# Mutations in a minibinder against [ribosomal protein bS18]-alanine N-acetyltransferase

The target is [ribosomal protein bS18]-alanine N-acetyltransferase from Gammaproteobacteria.

Target sequence: MRQTQLWRLLEGERLVGHGVVQIILDEAHLLNITVKPENQGRGLGLTLLEHLMSRAYAASARECFLEVRDSNTGAFKLYERYGFNEIGRRRDYYPAVGGREDAVVMACTLVD

Starting binder sequence: GTEFEQIIVEEENLAKVLRKLLKILAKYMGMSEEEIAEFADGNPDDFKDEDDFEKFTFNLFNGLGDETRDQIFDEFIELLQ

Structure prediction before any mutation:
Amino acid sequence: MRQTQLWRLLEGERLVGHGVVQIILDEAHLLNITVKPENQGRGLGLTLLEHLMSRAYAASARECFLEVRDSNTGAFKLYERYGFNEIGRRRDYYPAVGGREDAVVMACTLVD
Amino acid sequence: GTEFEQIIVEEENLAKVLRKLLKILAKYMGMSEEEIAEFADGNPDDFKDEDDFEKFTFNLFNGLGDETRDQIFDEFIELLQ
């Protein structure tokens, strides 16, 4: 069974961020987390990540995978803080100025 | 406080919306759809599985800077409705 969940994070009526997670059988794939720039620095990235992982667990996922641009140190640190570990790289995965950039592949075990 | 709201979308409609998102990405990147597909290491026709197309599209979107993603996201959300 497969589902894609799209979530908005709101503060009052104001959109402050969003996230997308795809669940296929017992695997979750974190496709996107975005916090609007004016709302960064408030811990909302972790709030979104915790929510998406909770929703993936509720949908029977037990592991989560993601790719993150090699240069995106902020996102990488967020994922490590949550409990993700680097498990590999995909060479020249992302488009970039002047060529392509590697993706870092990360995974974590989901728990209740 | 903060609240979460799930955007409910049918899977068949999601595929259509993601193709439109690809066109929006091309606009912001100054690239044709064909040029973006070439960065996916493949022929656009190689997307025989909707899961592969969804992952590619969101991975490309996720690889953009925060400001660009924010500008595109509002258009994306409008398309889901």
């Amino acid at each position: 069974m497969r589902q894609t969940q799209l979530w908005r994070l709101l503060e009052g009526e104001r959109l402050v961020g969003h996230g997308v997670v795809q669940i296929i059988l017992d695997e979750a794939h974190l496709l996107n987390i975005t916090v609007k720039p004016e709302n960064q620095g408030r811990g909302l990235g972790l709030t979104l990540l915790e929510h998406l992982m909770s929703r993936a667990y509720a949908a029977s996922a037990r592991e989560c995978f993601l790719e993150v641009r090699d240069s995106n140190t902020g996102a990488f640190k967020l994922y490590e803080r949550y409990g993700f570990n680097e498990i590999g790289r995909r060479r020249d995965y992302y488009p970039a100025v002047g060529g392509r950039e590697d993706a870092v592949v990360m995974a974590c075990t989901l728990v209740d | 406080g903060t609240e979460f709201e799930q955007i409910i979308v049918e899977e068949e409609n999601l595929a259509k919306v993601l193709r439109k998102l690809l066109k929006i990405l091309a606009k912001y990147m100054g690239m044709s759809e064909e040029e973006i597909a070439e960065f996916a290491d493949g022929n656009p026709d190689d997307f025989k599985d909707e899961d592969d197309f969804e992952k590619f599209t969101f991975n490309l979107f996720n690889g953009l800077g925060d400001e660009t993603r924010d500008q595109i996201f509002d258009e994306f959300i409008e398309l889901l409705q």

All structures and binding changes described here are computational predictions, not laboratory measurements.

## Step 1: E5Q, D51N

With E5Q and D51N, computed binding is essentially unchanged. On the binder's strand, Q5 keeps the backbone pairing with target R8 and replaces the salt bridge to it with a hydrogen bond. In helix 3, N51 gives up a salt bridge to target R2 and hydrogen-bonds to target Q22. The new polar contacts may offset the lost charge pairs. The starting design remains the incumbent.

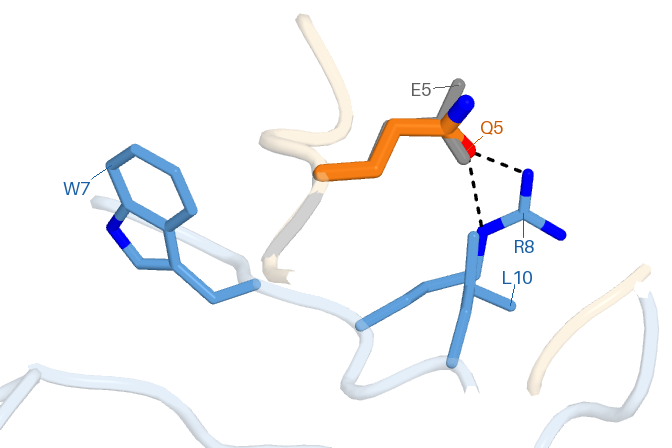
E5Q near target W7, R8 and L10, with the old side chain gray, the new one orange and target residues blue. Only one of the repeated predictions is pictured each time, with dashes for its possible hydrogen bonds; the description keeps to bonds found in a majority of the models.

## Step 2: E3M, L14D, F58K, F61I

The combination of E3M, L14D, F58K and F61I is predicted to be severely damaging and is discarded. The variant has no reliable modelled placement. In the incumbent, binder L14 rests on target T4, F58 on target V20 and L31, and F61 on target H18 and N32. Charges at two of these packing positions are a plausible cause, though no mutation is isolated.

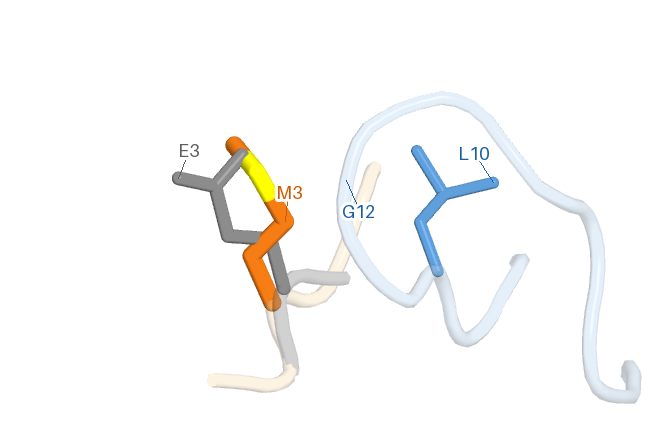
E3M beside target L10 and G12.

## Step 3: F4L, D41I

Predicted binding is weaker with F4L and D41I, and neither is kept. Binder F4 lies against target W7, L9, T47, L48 and H51, whereas the smaller leucine no longer reaches T47 or L48. In helix 2, D41 only grazes target R100, and I41 makes no lasting contact. Poorer filling of the hydrophobic patch may contribute.

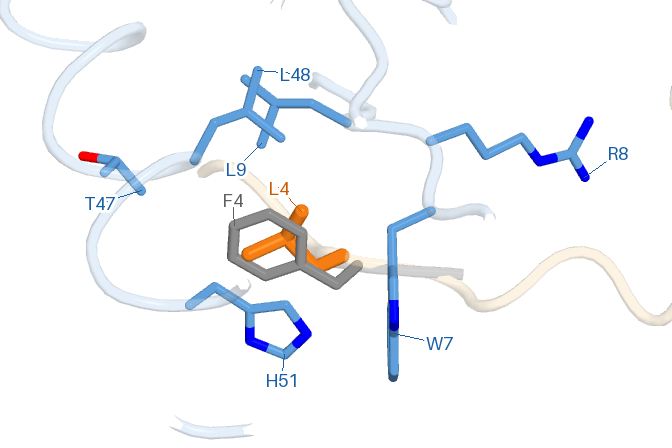
F4L among target W7, L9, T47, L48 and H51.

## Step 4: L14T, E54D

The variant carrying L14T and E54D ranks lower and is dropped. In helix 1, threonine loses the contact that binder L14 makes with target T4. In helix 3, D54 retains both the salt bridge to target R2 and the hydrogen bond to target Q22. The contacts point toward position 14, although the shorter acid could also have less favorable geometry.

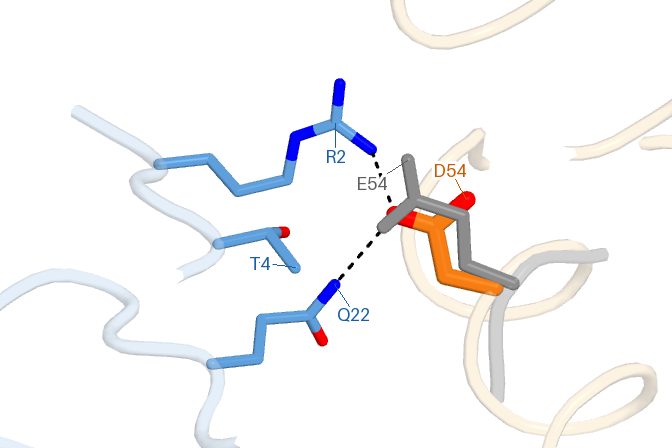
E54D with target R2, T4 and Q22.

## Step 5: N62W, F73L

Computed binding goes down with N62W and F73L, so the incumbent stands. Binder N62 in helix 3 hydrogen-bonds to target N32, and F73 in helix 4 lies against target H18. The variant's position on the target is uncertain, but a bulky tryptophan would probably struggle to replace a small amide at this polar site.

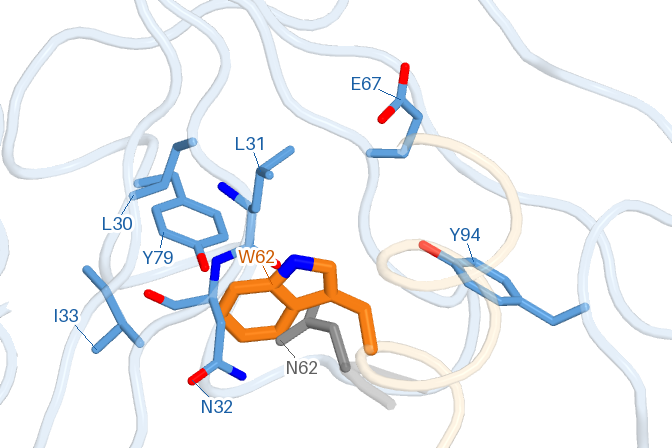
N62W, overlaid on the incumbent's pose, near target L31, N32 and I33.

## Step 6: E3V, Q6Y

Together, E3V and Q6Y underperform in silico and are set aside. Both lie on the binder's strand, where E3 pairs with target L10 through the backbone and Q6 rests against target W7. Valine generally suits strands, while tyrosine might crowd W7. Without a dependable model of the complex, this remains conjecture.

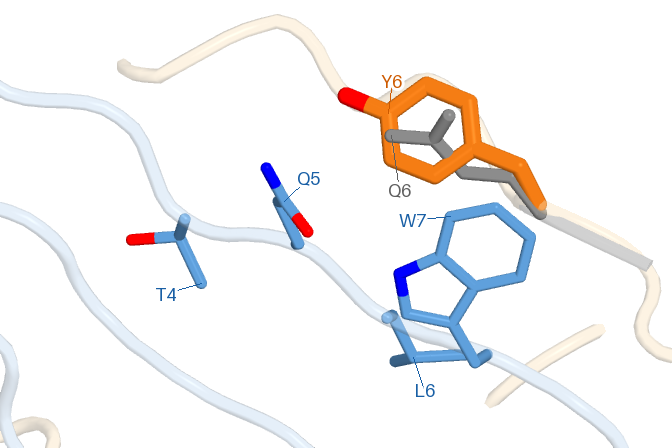
Q6Y alongside target Q5, L6 and W7.

## Step 7: E11M, E54K, F61R, L80A

Predicted binding is much weaker with E11M, E54K, F61R and L80A. Binder E11 and E54 both form salt bridges with target R2. The mutations remove one negative charge and reverse the other, which probably repels the arginine. They also replace the ring at target H18 and N32 with a charged group and trim a marginal contact with target L6. No clear pose emerges, and the set is discarded.

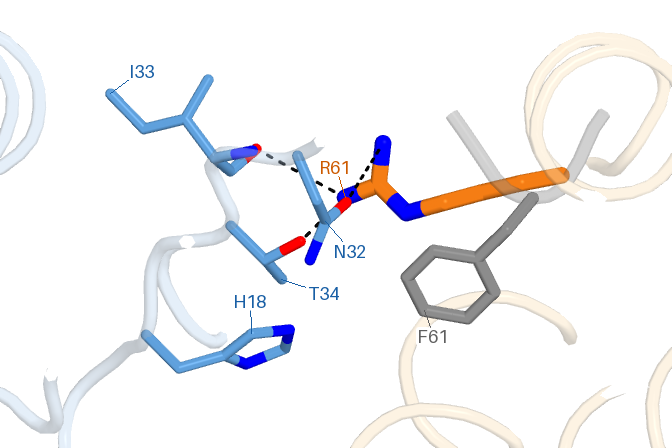
F61R near target H18, N32 and T34.

## Step 8: E3Y, Q6I, I7E, R69Y

With E3Y, Q6I, I7E and R69Y, the design ranks lower and is not retained. The first three alter the binder segment that pairs with target L6 to L10, including I7, which leans on target R8. The last replaces the binder arginine that hydrogen-bonds to target T34. The modelled arrangement is too uncertain to show which change matters.

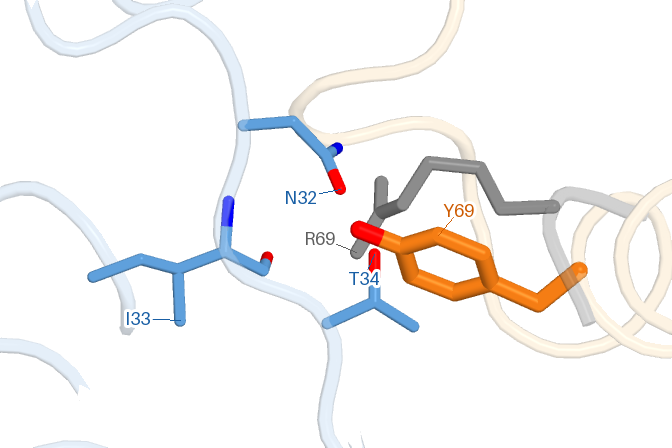
R69Y, overlaid on the incumbent's pose, beside target N32, I33 and T34.

## Step 9: L14A, F61H

L14A and F61H are jointly predicted to be damaging and are dropped. Alanine shortens the binder side chain that reaches target T4, and histidine puts a more polar ring against target H18 and N32. Reduced nonpolar contact would fit the earlier variants at both positions, but there is no trustworthy pose to confirm it.

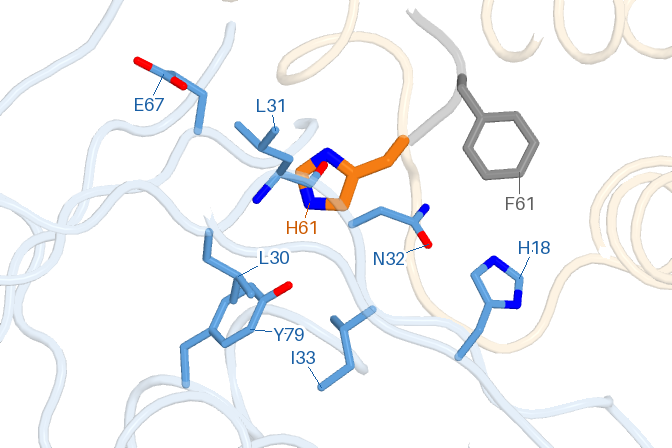
F61H near target H18, L31 and N32.

## Step 10: E3D, F73D

Computed binding goes down with E3D and F73D, leaving the incumbent in place. Binder D3 preserves the backbone bond to target L10. D73 exchanges the phenyl ring's contact with target H18 for a hydrogen bond, which may not repay the lost packing and the cost of desolvating a carboxylate. Aspartate is also a poor former of both strands and helices.

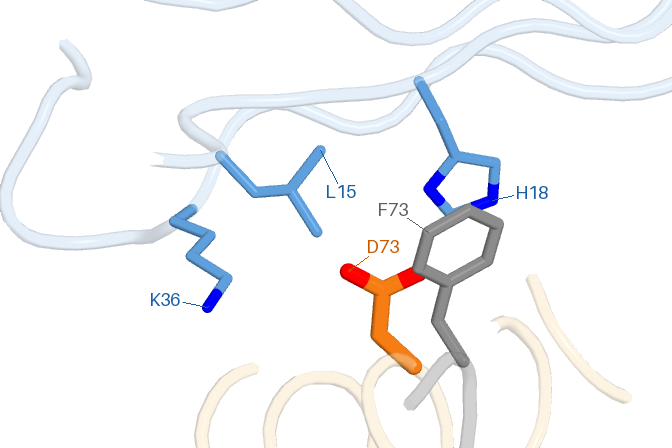
F73D with target L15, H18 and K36.

## Step 11: F58W, F73T

F58W and F73T are predicted to be tolerated, with no clear gain, and are not carried forward. Binder W58 still covers target V20 and L31 and extends to N32, while T73 stays against target H18. Position 58 thus appears to have room for a larger ring, and position 73 need not be aromatic, at least in this pairing.

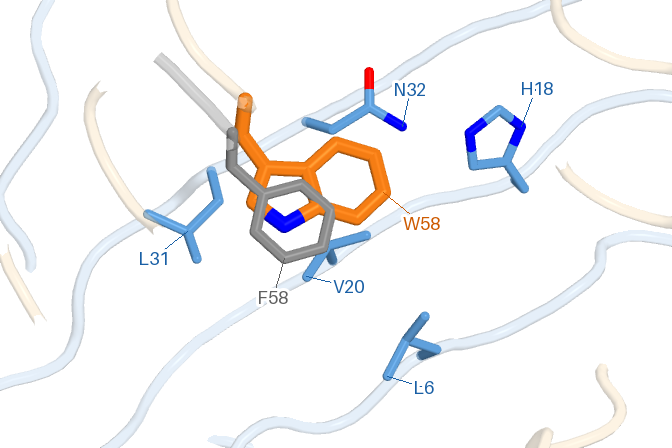
F58W among target L6, H18, V20, L31 and N32.

## Step 12: E5M, E11K, L14Q, F39W

The set E5M, E11K, L14Q and F39W underperforms in silico and is discarded. It removes the binder's salt bridge to target R8, puts a positive charge near target R2, makes the residue facing target T4 polar, and enlarges the ring on target P95. A poorer charge match to the arginines is plausible, but the variant cannot be placed with any certainty.

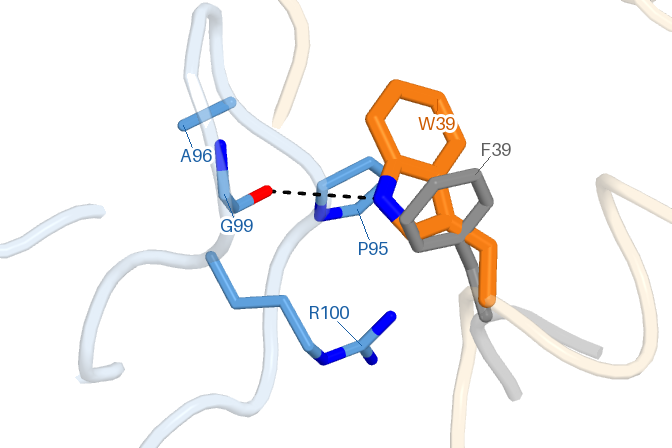
F39W near target P95, A96 and R100.

## Step 13: D66A, D70V

Predicted binding is much stronger with D66A and D70V, and this variant becomes the incumbent. Both sit in binder helix 4. A66 trades a hydrogen bond to target Q40 for contact with target P37, and V70 lies against target K36, as the aspartate did. Nonpolar side chains probably suit the proline ring and the lysine's hydrocarbon stem better than carboxylates do.

Elsewhere, binder R69 gains a hydrogen bond to the backbone of target I33, and binder D51 settles against target Q22 and I24, suggesting a closer overall fit. The two mutations' contributions cannot be separated.

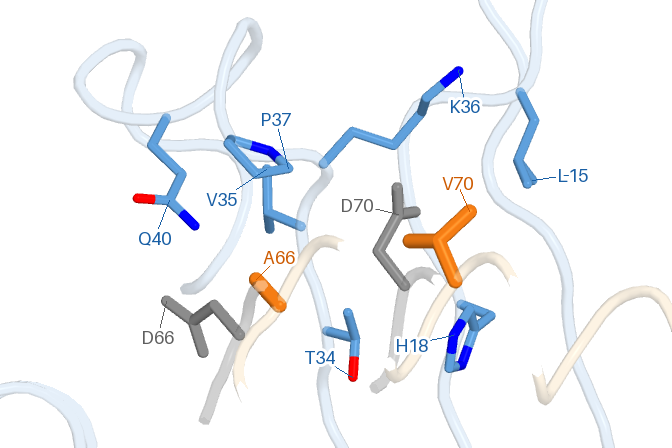
D66A and D70V near target K36, P37 and Q40.

## Step 14: F4I, I7V, K55R, D74E

F4I, I7V, K55R and D74E together outperform the incumbent in silico and are all carried forward. Binder I4 loses target T47 but, unlike the leucine of step 3, keeps L48 along with W7, L9 and H51. Its branched side chain also suits a strand. Binder V7 preserves the contacts with target L6 and R8.

In helix 3, R55 stays against target H29 and L31 and adds a hydrogen bond to Q22. In helix 4, the longer E74 rests on target L15, which D74 only brushes, and binder V70 now meets L15 too. These additions may outweigh a lost salt bridge between binder E50 and target R2.

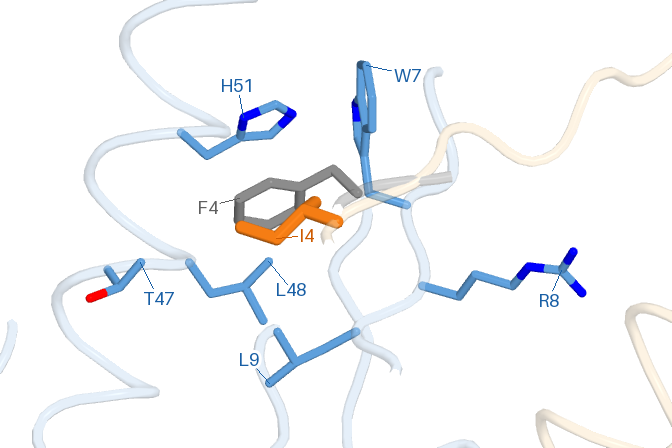
F4I among target W7, L9, T47, L48 and H51.

## Step 15: E3V, N59R

With E3V and N59R, the design ranks about level with the incumbent, which is retained. Binder V3 keeps the backbone bond to target L10. In helix 3, R59 lies against target Y93 and Y94, as the asparagine does, but loses the hydrogen bond to Y93. That valine is tolerated here points to Q6Y as the likelier liability in step 6, although the background differs.

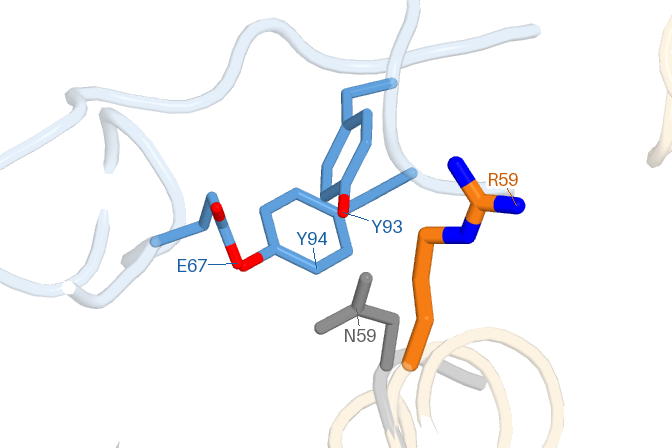
N59R with target E67, Y93 and Y94.

## Step 16: E3V, E11Q, G63A, R69Q

The combination of E3V, E11Q, G63A and R69Q is predicted to be advantageous and becomes the incumbent. Binder V3 again pairs with target L10. Q11 replaces the salt bridge to target R2 with a hydrogen bond, contacts target Q3 and T4, and bonds to the T4 backbone. Hydrogen bonding may therefore matter more here than negative charge.

Binder Q69 keeps its hydrogen bond to target T34 and exchanges the bond to the I33 backbone for one to N32. Binder A63, like the glycine, only skims target R69, though alanine may stabilize helix 3. No single mutation can be credited with the gain.

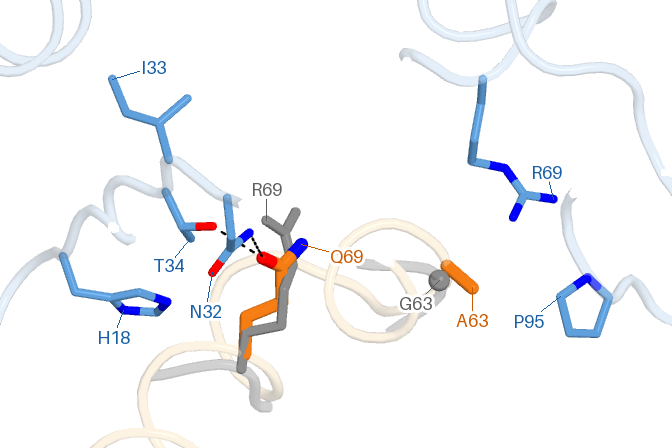
R69Q and G63A near target N32, I33, T34 and R69.

## Final design and target preferences

The best design overall comes from step 16 and ranks far higher than the start in predicted binding. It carries E3V, F4I, I7V, E11Q, K55R, G63A, D66A, R69Q, D70V and D74E.

Final binder sequence: GTVIEQVIVEQENLAKVLRKLLKILAKYMGMSEEEIAEFADGNPDDFKDEDDFERFTFNLFNALGAETQVQIFEEFIELLQ

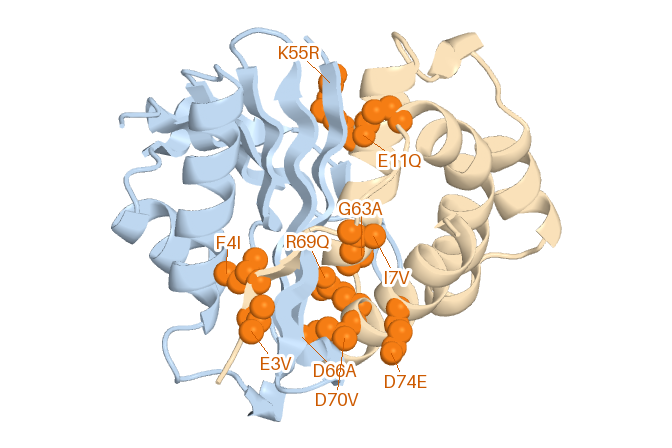
The final complex, with the target pale blue, the binder pale orange and side chains that differ from the start as orange spheres.

The predictions favor a binder whose residues 3 to 7 pair through the backbone with target L6 to L10. A hydrophobic residue at binder position 4 should reach target W7, L9, L48 and H51, as isoleucine and phenylalanine do. Binder L14 on target T4, an aromatic residue at 58 on target V20 and L31, and F61 against target N32 supply further packing. The largest computed gain comes with small nonpolar residues at binder 66 and 70, facing target P37 and K36.

Around target R2 and Q22, the favored binder has acids at 51 and 54, glutamine at 11 and arginine at 55. Binder amides at 62 and 69 suit target N32 and T34, and E74 reaches target L15.

The predictions disfavor positive charges facing target R2, smaller or polar replacements for binder L14 and F61, a charge at binder 58 or 73, and bulky rings at binder 6, 62 or 69. Each is seen only alongside other mutations, so these cautions remain inferences.